# Mutating a nanobody against an Acinetobacter DsrH/TusB family protein

The target is a DsrH/TusB family sulfur metabolism protein from Acinetobacter.

Target sequence: MSYLYLIQADYVATEHALAQLKRVYQTGDAVVVMGDAVLHAQSFAFDHVYILEHDAQMLKTLPEQAQVISYAGFADLSLTYQHCMRFK

Starting nanobody, numbered sequentially along the chain: QVKLEESGGGSVQTGGSLRLTCAASGRTDDIFVMGWFRQAPGKEREFVSGIEWDFGMTGYADSVKGRFTISRDNAKNTVDLQMNSLKPEDTAIYYCAARADEDFHRQDEANIYWGQGTQVTVSS

Here is the predicted structure of the unmutated complex.
């Protein structure tokens, strides 16, 4: 049973969201990060991390395991996963 | 709960146009993404188009890009799919989908909701 995790929290709240996510994330889960949350890029320690294309522009370099995702990809993931949790 | 109802399906010749509408009712304030999927006979359901609810950002499957346009009307809680330059390959049942937060039953979990589908048939 795989989860999609959406991180849409502001910069300050994202640290707490990432700590919670580290406790529940399992192989096969996916994480999409958008907004100011992407500025925590050095803390992304998950196998499948997607950064929304508009927000990836704020980063000089992408984390090693992160991929840029389009809005089509975001909508597809958000409407395809059976289980989804949103941190906002 | 969110309820979704599709309308606007029908039959059209190749090159024609149809406009699908998905009306959302219930707890629509919790919706953050809506979109369209389609399923042709004998095929798996596939993503067609989606719209992010808060900012209105849109996405399209490659097979429909440039021919289909998704839009929303916040006042009516509807999402439309304008389908132009239709091809026989677009023949399918089109389903509206939405994902919304569930504040009362599962903290932070976002549930998915589906309409019952509307048939689109494109003849040669």
């Amino acid at each position: 049973m795989s989860y999609l995790y959406l991180i849409q929290a502001d910069y300050v709240a994202t640290e707490h969201a990432l700590a919670q996510l580290k406790r529940v994330y399992q192989t096969g889960d996916a994480v999409v990060v958008m907004g100011d949350a992407v500025l925590h890029a050095q803390s992304f320690a998950f196998d499948h991390v997607y950064i929304l294309e508009h927000d990836a522009q704020m980063l000089k370099t992408l984390p090693e395991q992160a991929q840029v995702i389009s809005y089509a990809g975001f909508a597809d993931l958000s409407l395809t996963y059976q289980h989804c949790m949103r941190f906002k | 709960q969110v309820k979704l109802e599709e309308s606007g399906g029908g039959s059209v010749q190749t090159g024609g146009s149809l406009r699908l509408t998905c009306a959302a009712s219930g707890r629509t304030d919790d919706i953050f993404v809506m979109g369209w999927f389609r399923q042709a006979p004998g095929k798996e359901r596939e993503f067609v188009s989606g719209i992010e609810w808060d900012f209105g950002m849109t996405g399209y499957a490659d097979s429909v890009k440039g021919r289909f346009t998704i839009s929303r009307d916040n006042a009516k809680n509807t999402v439309d799919l304008q389908m132009n330059s239709l091809k026989p390959e677009d023949t399918a049942i089109y389903y509206c989908a939405a994902r919304a937060d569930e504040d009362f039953h599962r903290q932070d979990e976002a549930n998915i909701y589906w309409g019952q589908g509307t048939q689109v048939t494109v003849s040669s």

All structures and binding outcomes here come from computation, not from experiments.

## Round 1: E52I

With E52I in place, the binder is predicted to hold the target about as before. Glu52 in CDR2 rests against target Phe74, and isoleucine keeps that contact while adding Ala75. The extra nonpolar contact brings no clear benefit, so the starting design remains the baseline.

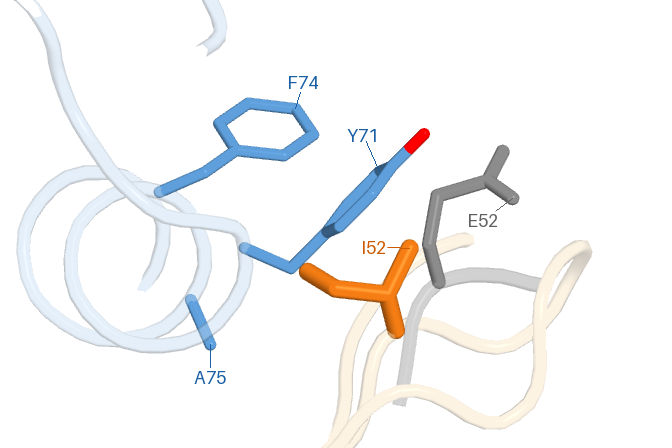
E52I near target Tyr71, Phe74 and Ala75, with the old side chain gray, the new one orange and target residues blue. Only one of the repeated predictions is pictured each time, with dashes for its possible hydrogen bonds; a bond that most other predictions lack is treated as absent in the text.

## Round 2: F104D

For F104D, the prediction is little change in binding. Neither residue at this CDR3 position makes lasting contact with the target, which may explain why trading a ring for a charge matters so little. Phe104 stays.

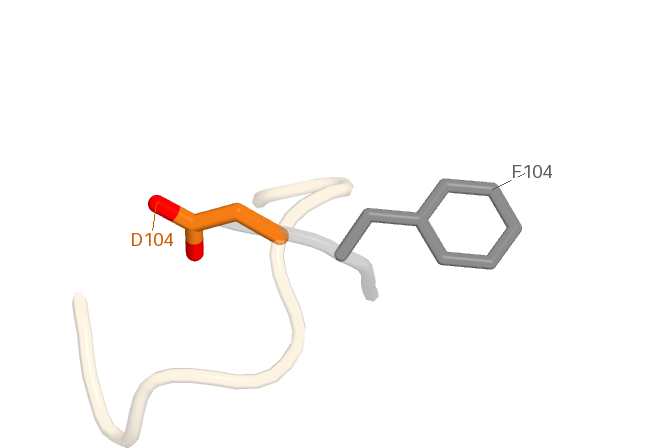
F104D, with no target residue close enough to show.

## Round 3: A98N

Set against the baseline, A98N is predicted to underperform. Ala98 in CDR3 only grazes target Leu79, and the mutant cannot be placed reliably on the target. A polar amide may suit this spot poorly, and the mutation is dropped.

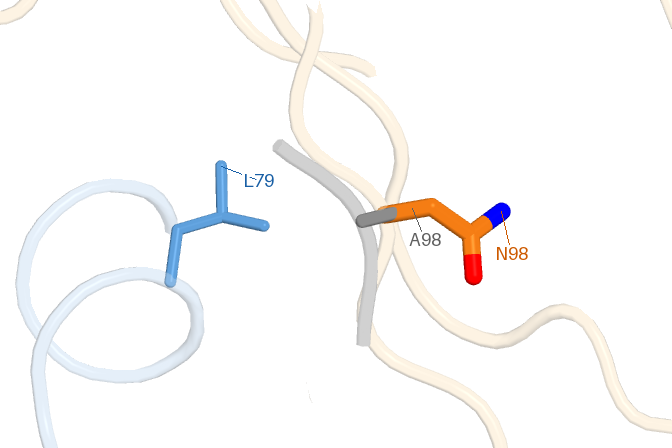
A98N near target Leu79.

## Round 4: G35S

Once G35S is made, the binder is predicted to bind far more loosely. Gly35 in CDR1 lies at the fringe of target Leu79, and serine leaves the binding arrangement uncertain. There may be no room for even a small side chain, so glycine stays.

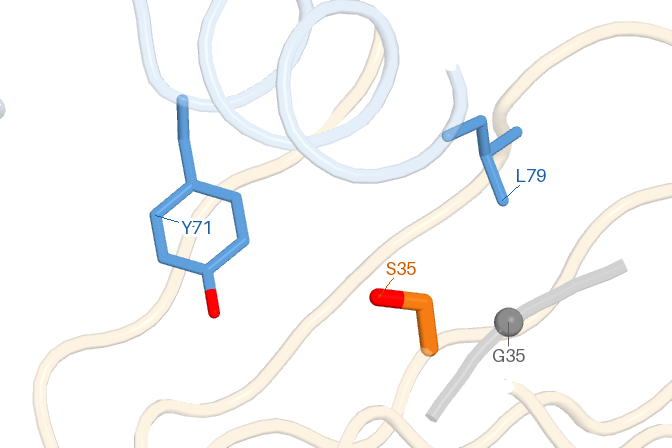
G35S near target Tyr71 and Leu79.

## Round 5: E52L/G59I

The prediction for E52L/G59I is reduced binding. In the baseline's CDR2, Glu52 meets target Phe74, while Gly59 skims target Tyr71 and Ala72. The mutant yields no dependable complex, and neither mutation can be blamed alone. Both are discarded.

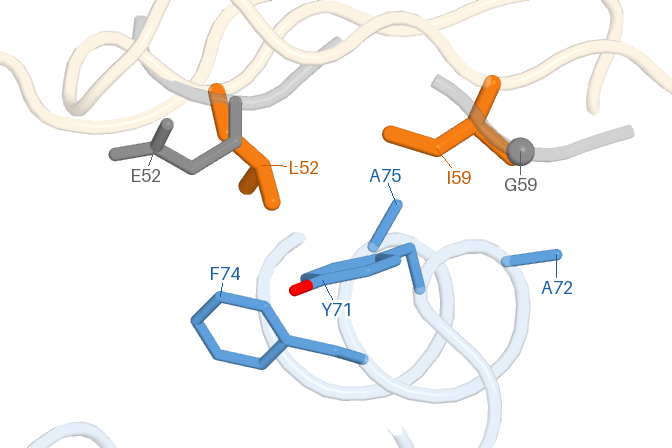
E52L/G59I near target Tyr71, Ala72, Phe74 and Ala75.

## Round 6: M34L/A110F

M34L/A110F falls short of the baseline in predicted binding. In CDR1, leucine loses Met34's faint contact with target Leu79. In CDR3, Ala110 packs against target Cys84 and shares a backbone hydrogen bond with it, whereas Phe110 lies against target Gln82. Binder Asp101 also loses its salt bridge to target Lys88. The ring may disrupt backbone pairing, though its effect is not isolated. Neither mutation is kept.

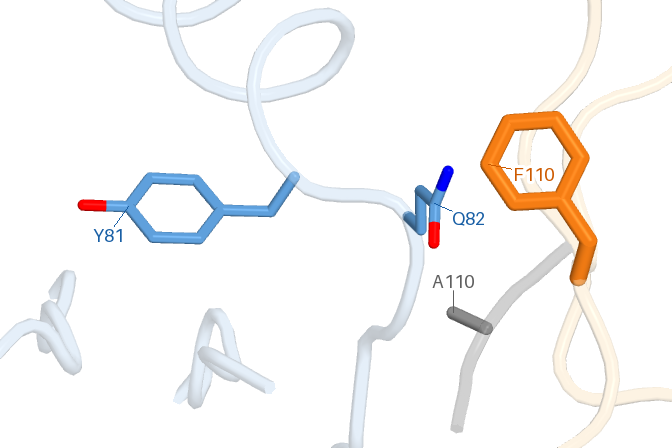
A110F near target Tyr81 and Gln82, with the old binder overlaid on the new pose.

## Round 7: V33I

With V33I, the binder is predicted to grip the target more tightly. Val33 in CDR1 contacts Ala75 and Leu79 on a target helix, and isoleucine also reaches Phe74 and Ser78. Its extra carbon probably fills space along the helix while preserving the branched shape. This becomes the baseline.

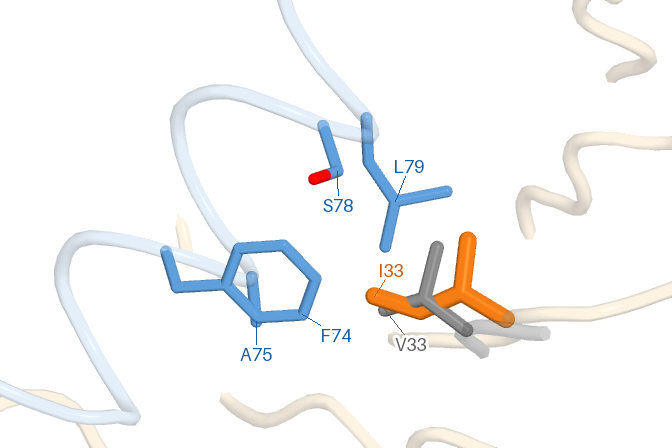
V33I near target Phe74, Ala75, Ser78 and Leu79.

## Round 8: F104G/I112N

For F104G/I112N, the computed verdict is enhanced binding. Binder position 104 still has no stable partner. Further along CDR3, Ile112's packing against target Leu79 gives way to a hydrogen bond from Asn112 to that residue's backbone. Binder Phe37 gains contact with target Asp76 and Thr80, and binder Ala97 with target Leu79.

The amide may let the helix settle closer, but added flexibility from glycine could also contribute. Both mutations join the baseline.

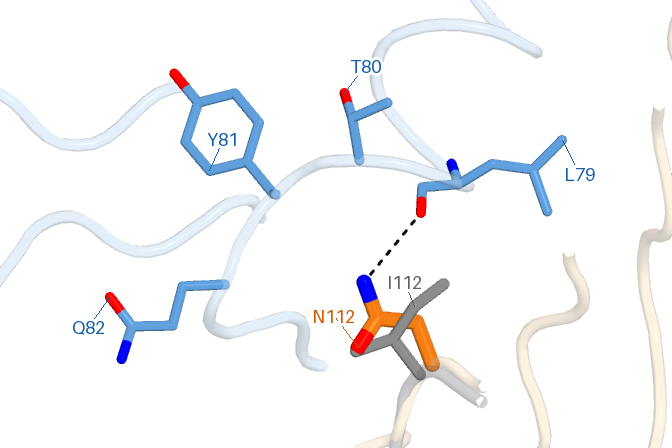
I112N near target Leu79, Thr80, Tyr81 and Gln82.

## Round 9: G59L

Against the new baseline, G59L is predicted to fare far worse. Where Gly59 in CDR2 hardly meets the target, leucine presses on target Tyr71, Phe74 and Ala75, but binder Glu109 loses its hydrogen bond to target His83. Added bulk may push the partners out of alignment. Glycine stays.

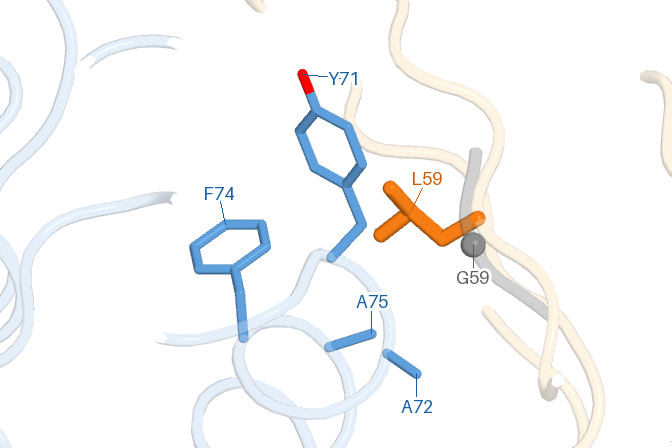
G59L near target Tyr71, Ala72, Phe74 and Ala75.

## Round 10: N112D

Once N112D is introduced, modelled binding is far weaker. The hydrogen bond to target Leu79's backbone disappears, along with helix contacts from binder Phe37, Ala97 and Trp114, although binder Asp101 gains a salt bridge to target Lys88. Aspartate resembles asparagine in shape but cannot donate a hydrogen bond to a backbone carbonyl, a likely cause. Asn112 is retained.

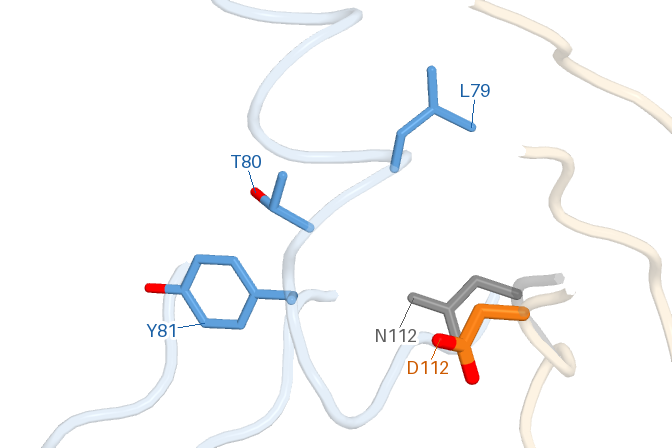
N112D near target Leu79, Thr80 and Tyr81.

## Round 11: G59V

The predicted effect of G59V is reduced binding. Valine firms up glycine's glancing contacts with target Tyr71 and Ala72, and CDR3 gains polar links to target Lys88 and Gln20, yet binder Glu109 loses hold of target His83. As with leucine, bulk here seems to disturb distant contacts. The baseline stands.

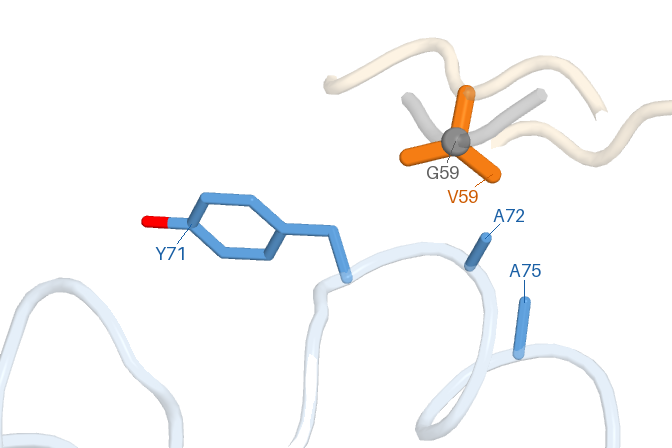
G59V near target Tyr71, Ala72 and Ala75.

## Round 12: I51V

I51V roughly matches the baseline in predicted binding. Neither side chain at this CDR2 position steadily engages the target, and a salt bridge gained between binder Asp101 and target Lys88 brings no evident advantage. Ile51 stays.

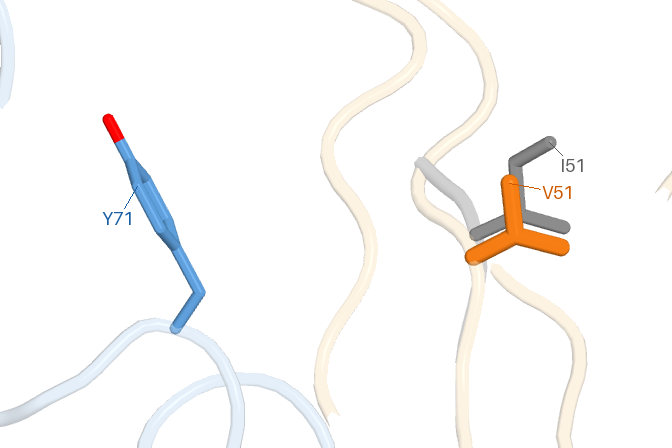
I51V near target Tyr71.

## Round 13: F32L

Carrying F32L, the binder is expected to bind about as before. Phe32 in CDR1 contacts target Leu6 and Arg86, while leucine keeps only Arg86, and the binder shifts. New hydrogen bonds to target Tyr3 and the Arg86 backbone may offset lost interactions, including binder Asp101's salt bridge to target Arg86. The mutation is not kept.

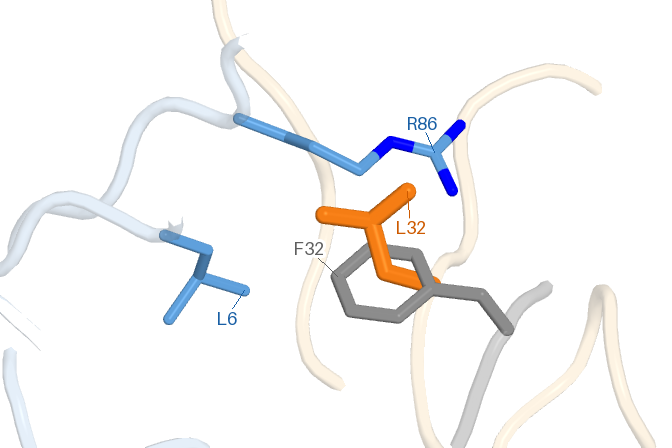
F32L near target Leu6 and Arg86.

## Round 14: N112Y

For N112Y, the prediction is sharply reduced binding. Tyrosine still hydrogen-bonds to target Leu79's backbone and adds packing there, while binder Arg106 reaches target Tyr3 and Tyr5. However, binder Phe37, Ala97 and Glu109 lose interactions with target Asp76, Leu79 and His83, respectively. The ring may prevent a close fit, so Asn112 stays.

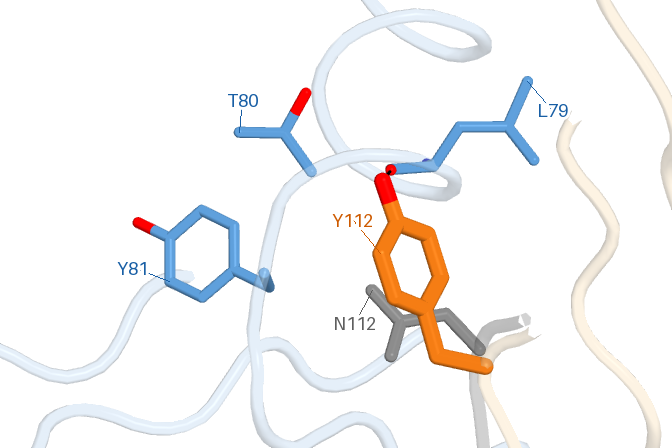
N112Y near target Leu79, Thr80 and Tyr81.

## Round 15: A98F/R99Y

A98F/R99Y is computed to trail the baseline by a wide margin. In CDR3, Phe98 loses alanine's light touch on target Leu79. Arg99's hydrogen bonds to the target backbone at Ser78 and Tyr81 are replaced by Tyr99's at His83 and Cys84, and binder Ala110 and Glu109 lose their own bonds to that strand. Tyrosine may displace them, though the mutations are not tested separately. Both are dropped.

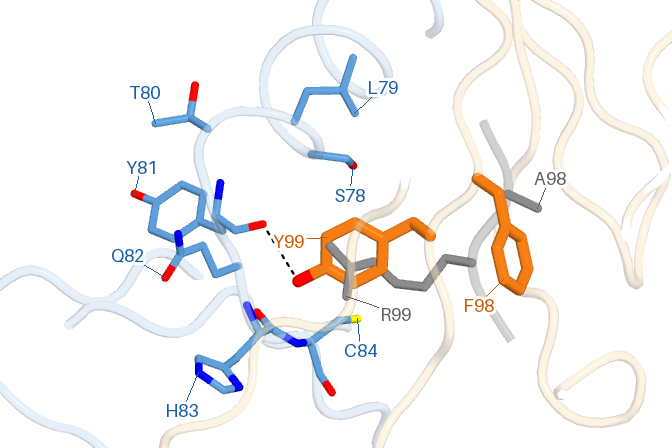
A98F/R99Y beside the target stretch from Ser78 to Cys84.

## Round 16: D108Q

With D108Q in place, predicted binding is essentially unchanged. Asp108 in CDR3 brushes target Cys84 and Met85, while glutamine contacts target Arg86 and Phe87 and pairs its backbone with Arg86. Lost packing between binder Glu109 and target His83 may cancel the gain. Asp108 remains.

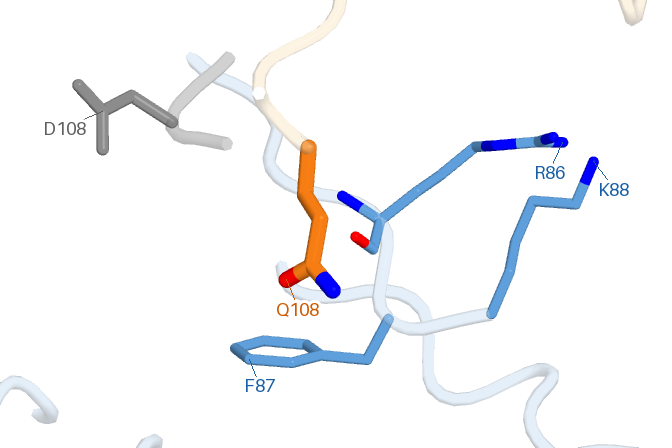
D108Q near target Arg86, Phe87 and Lys88, with the old binder overlaid on the new pose.

## Round 17: A98I

The computed verdict on A98I is no real change. Like alanine, isoleucine only grazes target Leu79. Elsewhere, CDR3 gains bonds to target Arg86 and Lys88, while binder Asp54 and Glu109 lose theirs to target Arg86 and His83. Position 98 seems to tolerate some nonpolar bulk, but Ala98 stays.

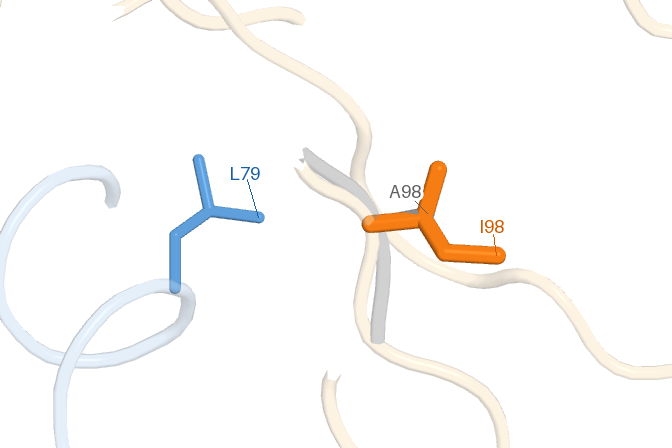
A98I near target Leu79.

## Round 18: M57I

Compared with the baseline, M57I is predicted to come out ahead. Met57 in CDR2 leans on target Tyr71, and isoleucine contacts both Tyr71 and Phe74. A branched, less flexible side chain plausibly fits these aromatic rings better. The mutation is carried forward.

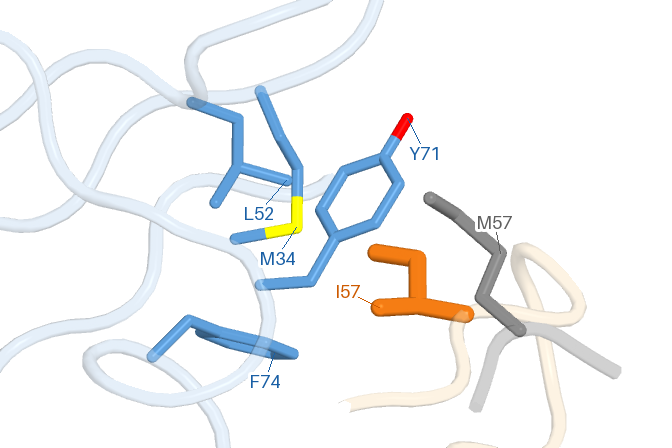
M57I near target Met34, Leu52, Tyr71 and Phe74.

## Round 19: F32Y

Once F32Y is made, the binder is predicted to bind far more loosely. Tyrosine meets target Leu6 and Arg86 just as phenylalanine does, so the contacts do not explain the loss. Burying an unpaired hydroxyl is one possibility. Phe32 stays.

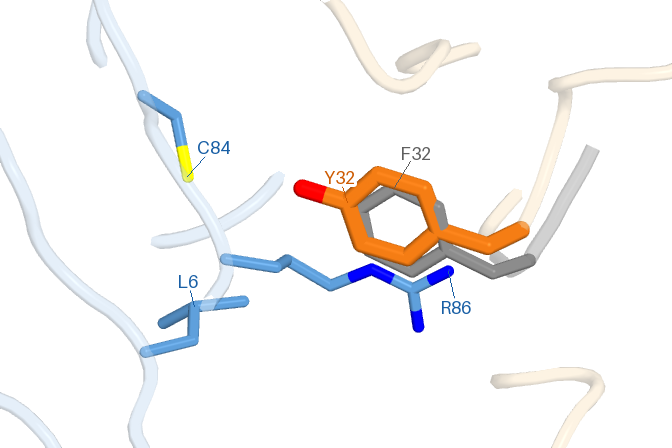
F32Y near target Leu6, Cys84 and Arg86.

## The resulting design: V33I/M57I/F104G/I112N

The best design is the baseline set in round 18. It has a confidently modelled interface and is predicted to bind far better than the starting nanobody.

Final sequence: QVKLEESGGGSVQTGGSLRLTCAASGRTDDIFIMGWFRQAPGKEREFVSGIEWDFGITGYADSVKGRFTISRDNAKNTVDLQMNSLKPEDTAIYYCAARADEDGHRQDEANNYWGQGTQVTVSS

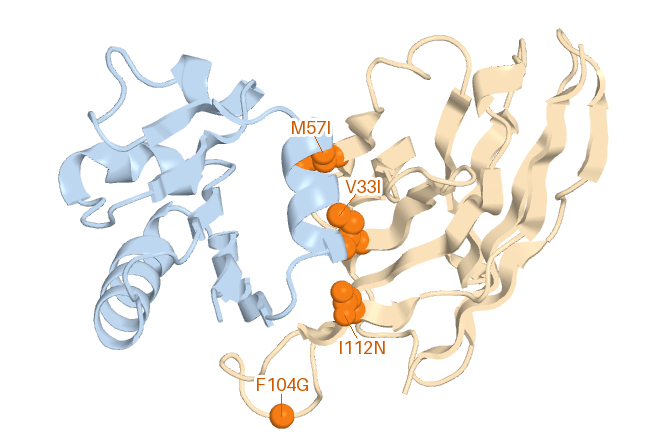
The whole complex, with the target pale blue, the binder pale orange and side chains that differ from the start as orange spheres.

## What this target wants from a binder

Along the target's helical surface from Tyr71 to Thr80, the predictions favor close nonpolar packing: isoleucine at binder positions 33 and 57, supported by Ala97 and the framework aromatics Phe37, Phe47 and Trp114. Near target Leu6 and Arg86, they favor phenylalanine or leucine at binder position 32.

The favored design also grips the target backbone through CDR3. Binder Asn112 offers a compact hydrogen-bond donor to target Leu79, Arg99 bonds to target Ser78 and Tyr81, and Ala110 pairs with target Cys84. Acidic binder residues complete the interface, with Asp54 and Asp101 facing target Arg86, and Glu109 facing target Tyr3 and His83.

The predictions argue against enlarging binder Gly35 or Gly59, and against Tyr32, Asn98, Asp112 or Tyr112. Aromatics at binder positions 98, 99 and 110 are also suspect, though seen only in paired mutations. A new local contact should always be weighed against what the rest of the interface loses.